# Designing a minibinder against a cyanobacterial GAF domain

The site on this GAF domain-containing protein from Cyanophyceae poses a mixed chemical problem. Aromatic and aliphatic side chains lie beside exposed loop backbone, histidines and charged groups, so a binder has to cover nonpolar surface while leaving the polar atoms with partners or with water.

Target sequence: MGRHFDGPLEDTVMPLTAIAKEMQQLLNAETAVVAIAEDTGQTIFYAAAVGKHAAFIAGKRSATHHSGLCGAVLASGKAALVCHPQTDVRIRQDLAEQLGITTALAVPVTDNGILVGALMALNRLDGQPFTQAEEQALMSYAETVKFE

Starting binder, 64 residues: MTLEEILKEYSKKPNPRYEFKEINGKLYLYVYWDEPDAKIDPDALPNEGYLLVDGVYKPAPTFI

The binder's C-terminal tail lies along the site. Its F63 meets target Y46, F56, I57 and L95, its I64 meets target I57, L95, A96, L99 and I101, and its backbone hydrogen-bonds to target H66, L69 and R92. Elsewhere, binder K21 forms a salt bridge with target D94.

All structures and binding outcomes here are predicted by a model, not measured. Each step makes one or more swaps in the binder and is compared with the baseline, the best design up to that point.

## Step 1: P61I/F63M

This pair is expected to reduce affinity sharply and is discarded. In the baseline, binder P61 rests against target R90 and I91 while F63 sits among nonpolar side chains. The variant cannot be placed reliably. Losing proline's rigidity or phenylalanine's flat ring could each be responsible.

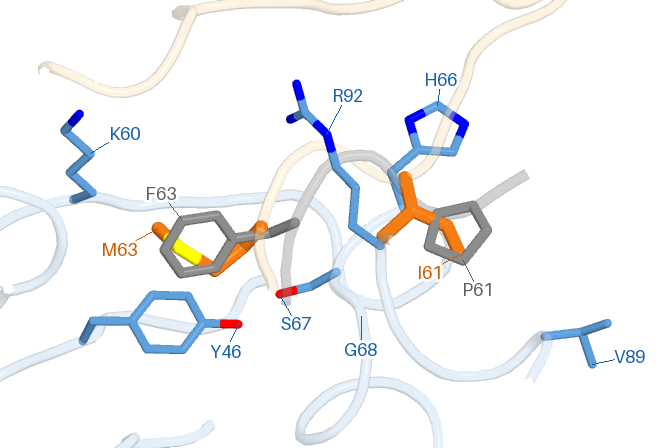
P61I/F63M near target Y46, H66, V89 and R92, with old side chains gray, new ones orange and target residues blue. In every panel, a dashed line is a polar contact in that particular model; the description keeps to bonds found in a majority of the models.

## Step 2: V53K/T62V

Together these swaps are expected to enhance affinity, and both enter the baseline. Binder position 53 has no lasting target contact as either residue. At 62, valine loses threonine's hydrogen bonds to the target H66 backbone and R92, but keeps the main-chain pairing with H66 and lies against that residue. New hydrogen bonds join binder N24 to target Q93 and the F63 backbone to that of target S67.

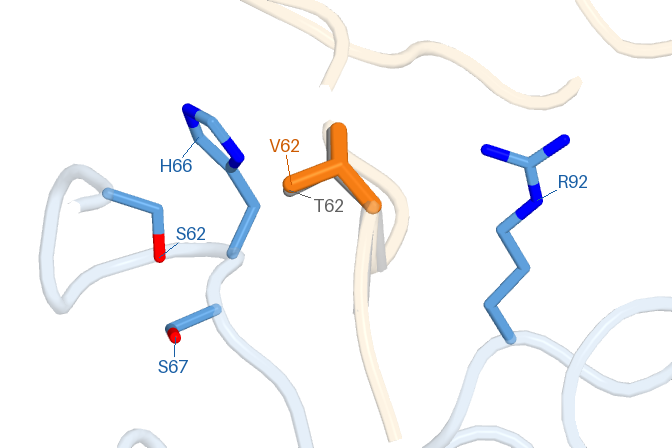
T62V beside target S62, H66, S67 and R92.

## Step 3: V62T

Restoring threonine while keeping K53 is expected to reduce affinity, so valine stays. T62 makes additional hydrogen bonds to target S62, H66 and R92, yet the new N24 and F63 bonds disappear, as does a contact between binder E48 and target H66.

This isolates a benefit of valine. The side chains are similar in shape, so a methyl probably seats the tail better than a hydroxyl, which must shed water to bond here.

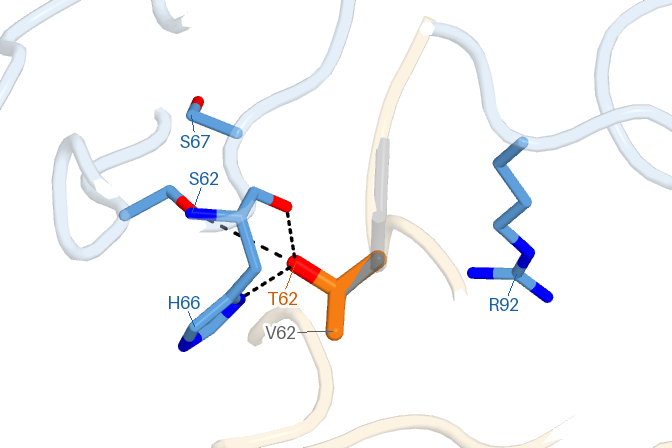
V62T beside target S62, H66, S67 and R92.

## Step 4: P61Y

A large reduction in affinity is expected, and the baseline stands. The model finds no dependable arrangement with tyrosine in place of the proline against target R90 and I91. Both variants lacking P61 fare badly, suggesting that its compact ring fits this spot or holds the tail in shape.

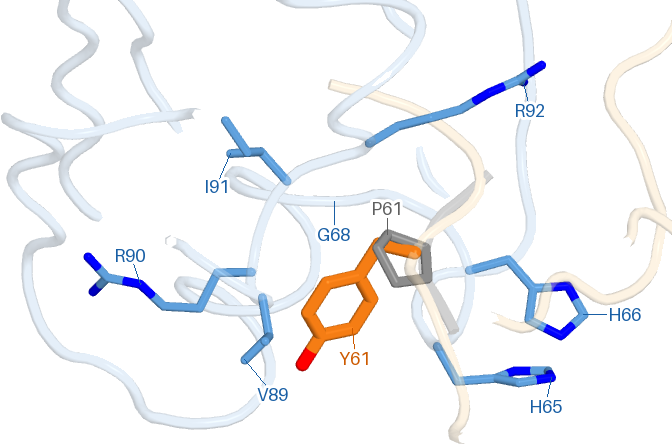
P61Y near target H66, V89, R90, I91 and R92.

## Step 5: L45H

Histidine is expected to reduce affinity and is not kept. L45, in a binder loop, leans on target K60. H45 also reaches target F56 and L95, but the backbone bond from binder F63 to target S67 is lost. The polar ring may disturb the tail by intruding on residues that F63 uses.

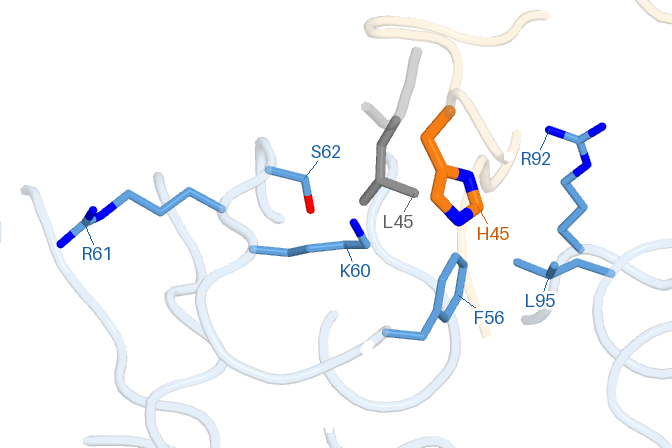
L45H near target F56, K60, R92 and L95.

## Step 6: K58E

This charge reversal is expected to enhance affinity and joins the baseline. Neither side chain at this binder strand position holds a contact with the target, so contacts do not explain the gain. Longer-range electrostatics or an effect on the binder's own fold are possibilities.

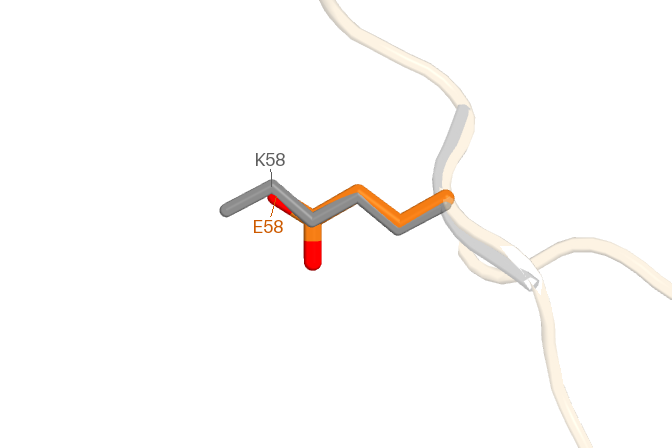
K58E, with no target residue near enough to show.

## Step 7: K26E/I64Q

Affinity is expected to fall steeply, and neither swap is kept. Binder K26 only grazes target V89, whereas I64 nestles among target I57, L95, L99 and I101. The variant's placement is uncertain. A polar amide in that greasy pocket is the likelier cause, though the swaps are not separated.

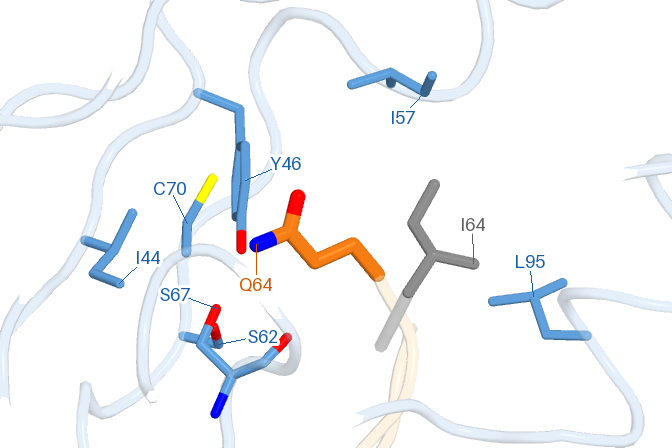
I64Q laid onto the baseline pose, near target Y46, I57, S67 and L95.

## Step 8: N24Q/V62W

The pair is expected to reduce affinity greatly, leaving the baseline in place. Binder N24 hydrogen-bonds to target Q86 and Q93, and V62 adjoins target H66. No trustworthy complex emerges after the swaps. A longer amide could misalign those bonds, or tryptophan could crowd the tail's backbone pairing.

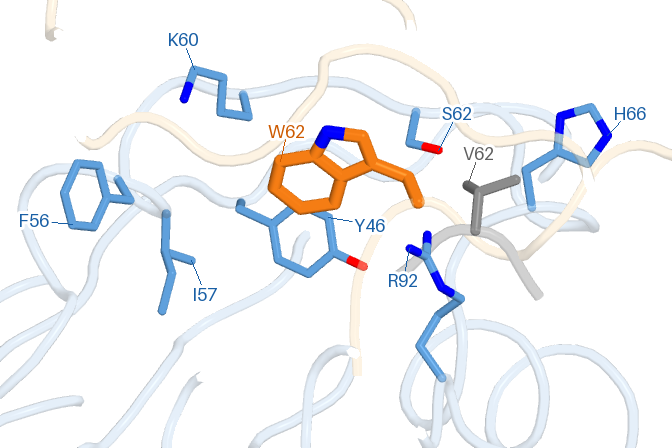
V62W near target Y46, K60, S62, H66 and R92.

## Step 9: Y30E

Glutamate is expected to reduce affinity substantially and is dropped. Y30, on the binder's second strand, lies against target R92, and E30 forms a salt bridge with that arginine instead. Meanwhile binder K21 loses its salt bridge to target D94, and I23 leaves target Q93. The new ion pair and other contacts gained nearby apparently cannot replace the broad ring and the arrangement it supports.

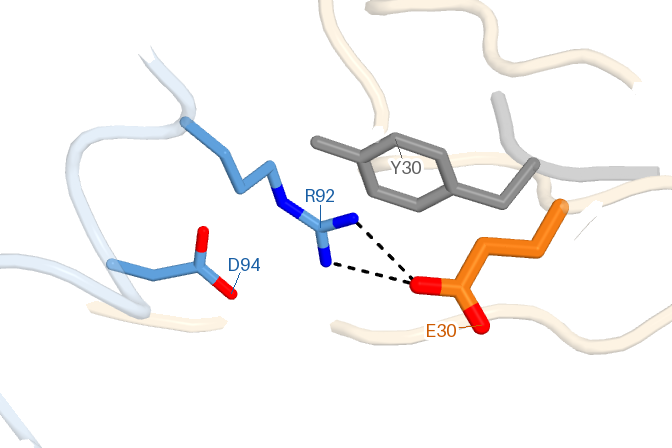
Y30E beside target R92 and D94.

## Step 10: V62D

A major reduction in affinity is expected, so V62 remains. With aspartate replacing the valine against target H66, the binder has no reliable placement. A carboxylate is probably costly to strip of water so near paired backbones, consistent with the milder penalty for threonine.

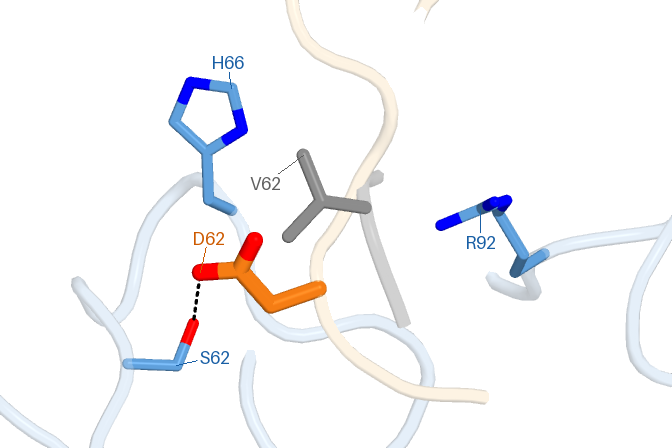
V62D beside target S62, H66 and R92.

## Step 11: I23Q

This swap is expected to reduce affinity and is set aside. I23, on the binder's first strand, touches target Q93 and D94. Glutamine keeps the D94 contact and hydrogen-bonds to target E97, but neighboring binder N24 loses its bonds to target Q93 and the Q86 backbone. The flexible side chain may support that loop less well.

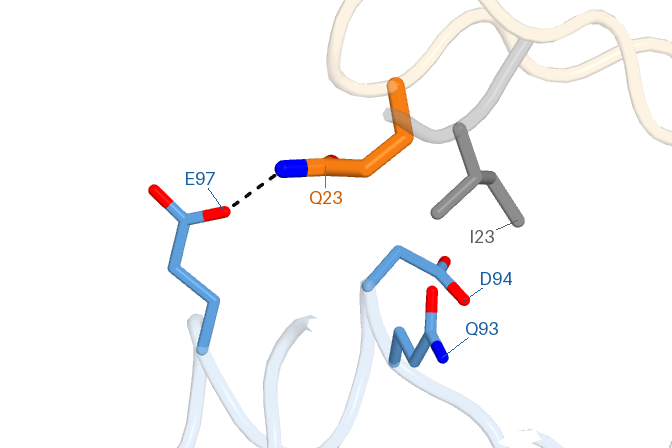
I23Q beside target Q93, D94 and E97.

## Step 12: I64R

Arginine is expected to reduce affinity severely, and I64 is retained. The model cannot settle on a complex with a long, charged side chain replacing the isoleucine among target I57, L95, L99 and I101. This single swap supports the inference that the pocket needs a nonpolar occupant.

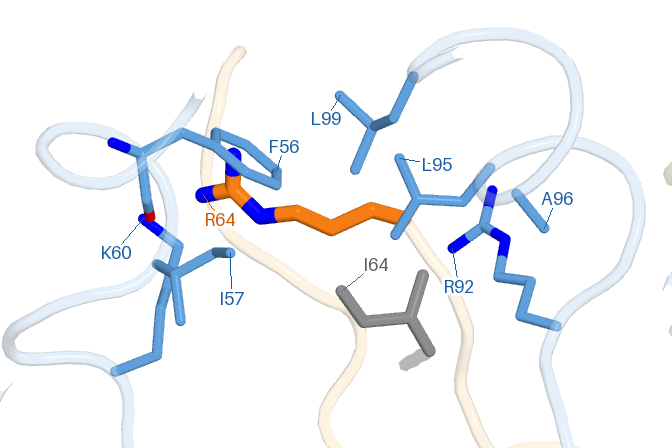
I64R laid onto the baseline pose, near target I57, L95, A96 and L99.

## Step 13: I23L

Although conservative, this swap is expected to reduce affinity, and the baseline is unchanged. Leucine still touches target Q93 and D94, but binder N24 loses its hydrogen bonds to target Q86 and Q93. Since glutamine also disrupts N24, isoleucine's branching close to the backbone may be what positions the adjoining loop.

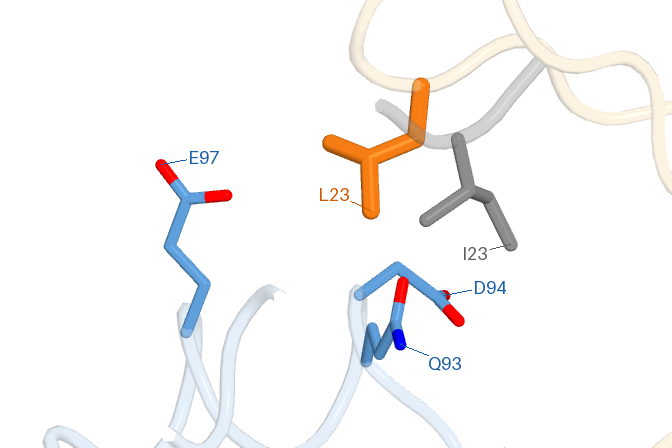
I23L beside target Q93, D94 and E97.

## Step 14: E48R

Arginine is expected to enhance affinity and becomes part of the baseline. E48, on the binder's third strand, touches and hydrogen-bonds to target H66. R48 keeps only the touch, but the binder's G49 backbone now bonds to H66, and its Y50 and P59 close against that residue. This fuller enclosure of the histidine plausibly outweighs a lost salt bridge between binder D41 and target K60.

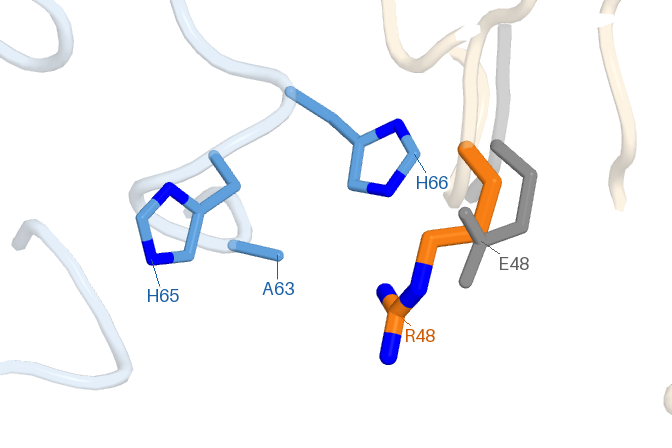
E48R near target A63, H65 and H66.

## Step 15: D41E

Affinity is expected to stay about the same, so the swap is not adopted. D41, in a binder loop, now only brushes target K60, and the longer glutamate finds no persistent partner. This edge of the interface seems to contribute little.

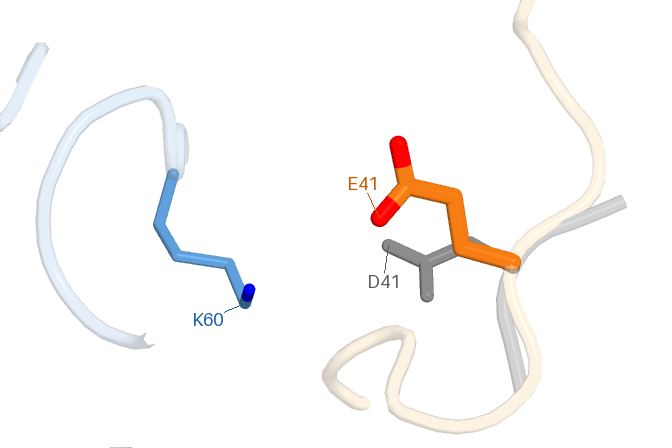
D41E near target K60.

## Step 16: P16V

No appreciable change in affinity is expected, and proline stays. Neither residue in this binder loop engages the target. The salt bridge from binder D41 to target K60 returns without evident benefit, again suggesting that it matters little.

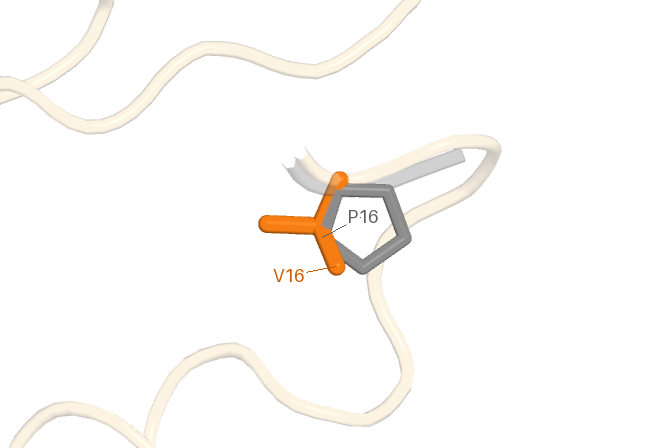
P16V, with no target residue within drawing range.

## Step 17: V56Q

Glutamine is expected to leave affinity essentially unchanged and is not carried forward. Binder position 56, on the fourth strand, makes no sustained target contact before or after, which probably explains its tolerance of a polar residue.

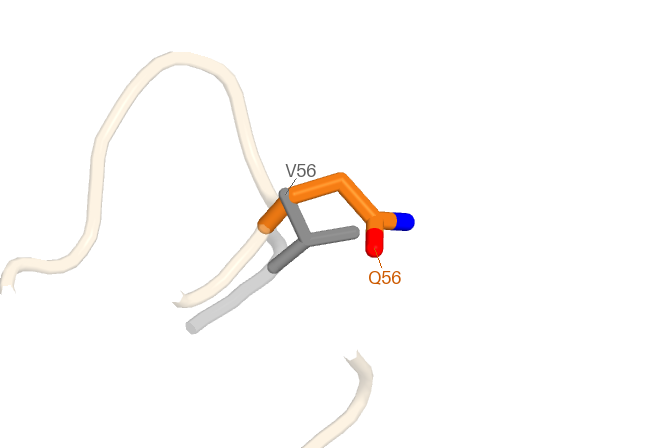
V56Q, with no target residue close enough to appear.

## Step 18: D43E

The expected affinity is much as before, and the baseline holds. Both acids at this binder loop position rest against target F56, so the extra methylene appears to add nothing useful.

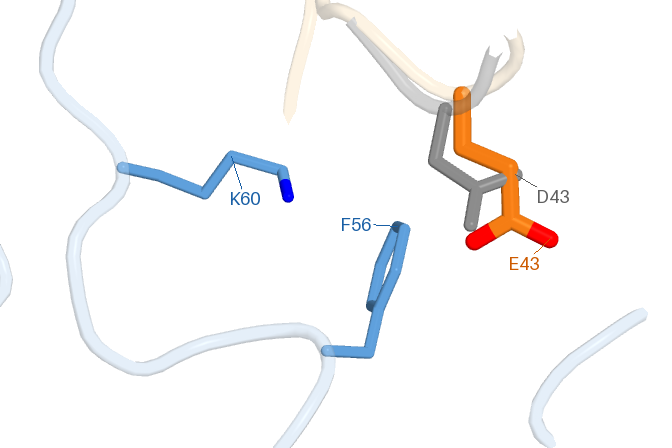
D43E near target F56 and K60.

## The resulting design

The best design is the baseline from step 14, carrying E48R/V53K/K58E/T62V. Its interface is modelled with confidence, and its predicted affinity is far better than that of the starting binder.

Final sequence: MTLEEILKEYSKKPNPRYEFKEINGKLYLYVYWDEPDAKIDPDALPNRGYLLKDGVYEPAPVFI

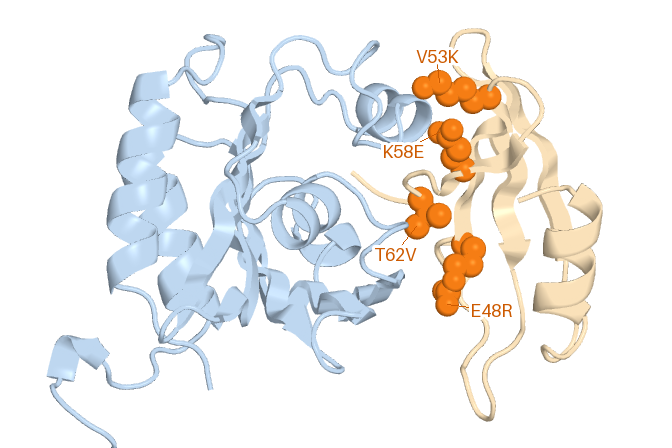
The final complex, with the target pale blue, the binder pale orange and side chains that differ from the start as orange spheres.

## What this target wants from a binder

The predictions favor a compact, nonpolar tail whose backbone pairs with target H66, S67, L69 and R92. In the binder, that means proline at 61, valine at 62 rather than a polar or acidic residue, and isoleucine at 64, with no charge in its pocket. F63 covers target Y46, F56, I57 and L95, although it is never swapped alone.

Around the tail, they favor binder R48 by target H66, Y30 against target R92, L45 against target K60, and I23 beside an N24 that bonds to target Q86 and Q93. Binder E58 helps for reasons the contacts do not reveal, K53 has no demonstrated benefit of its own, and the swaps at 16, 41, 43 and 56 are neutral.

The main thing to avoid is trading a well-fitting side chain for an extra polar contact. T62, Q23 and E30 each add one, yet each is predicted to bind less well while contacts elsewhere come apart.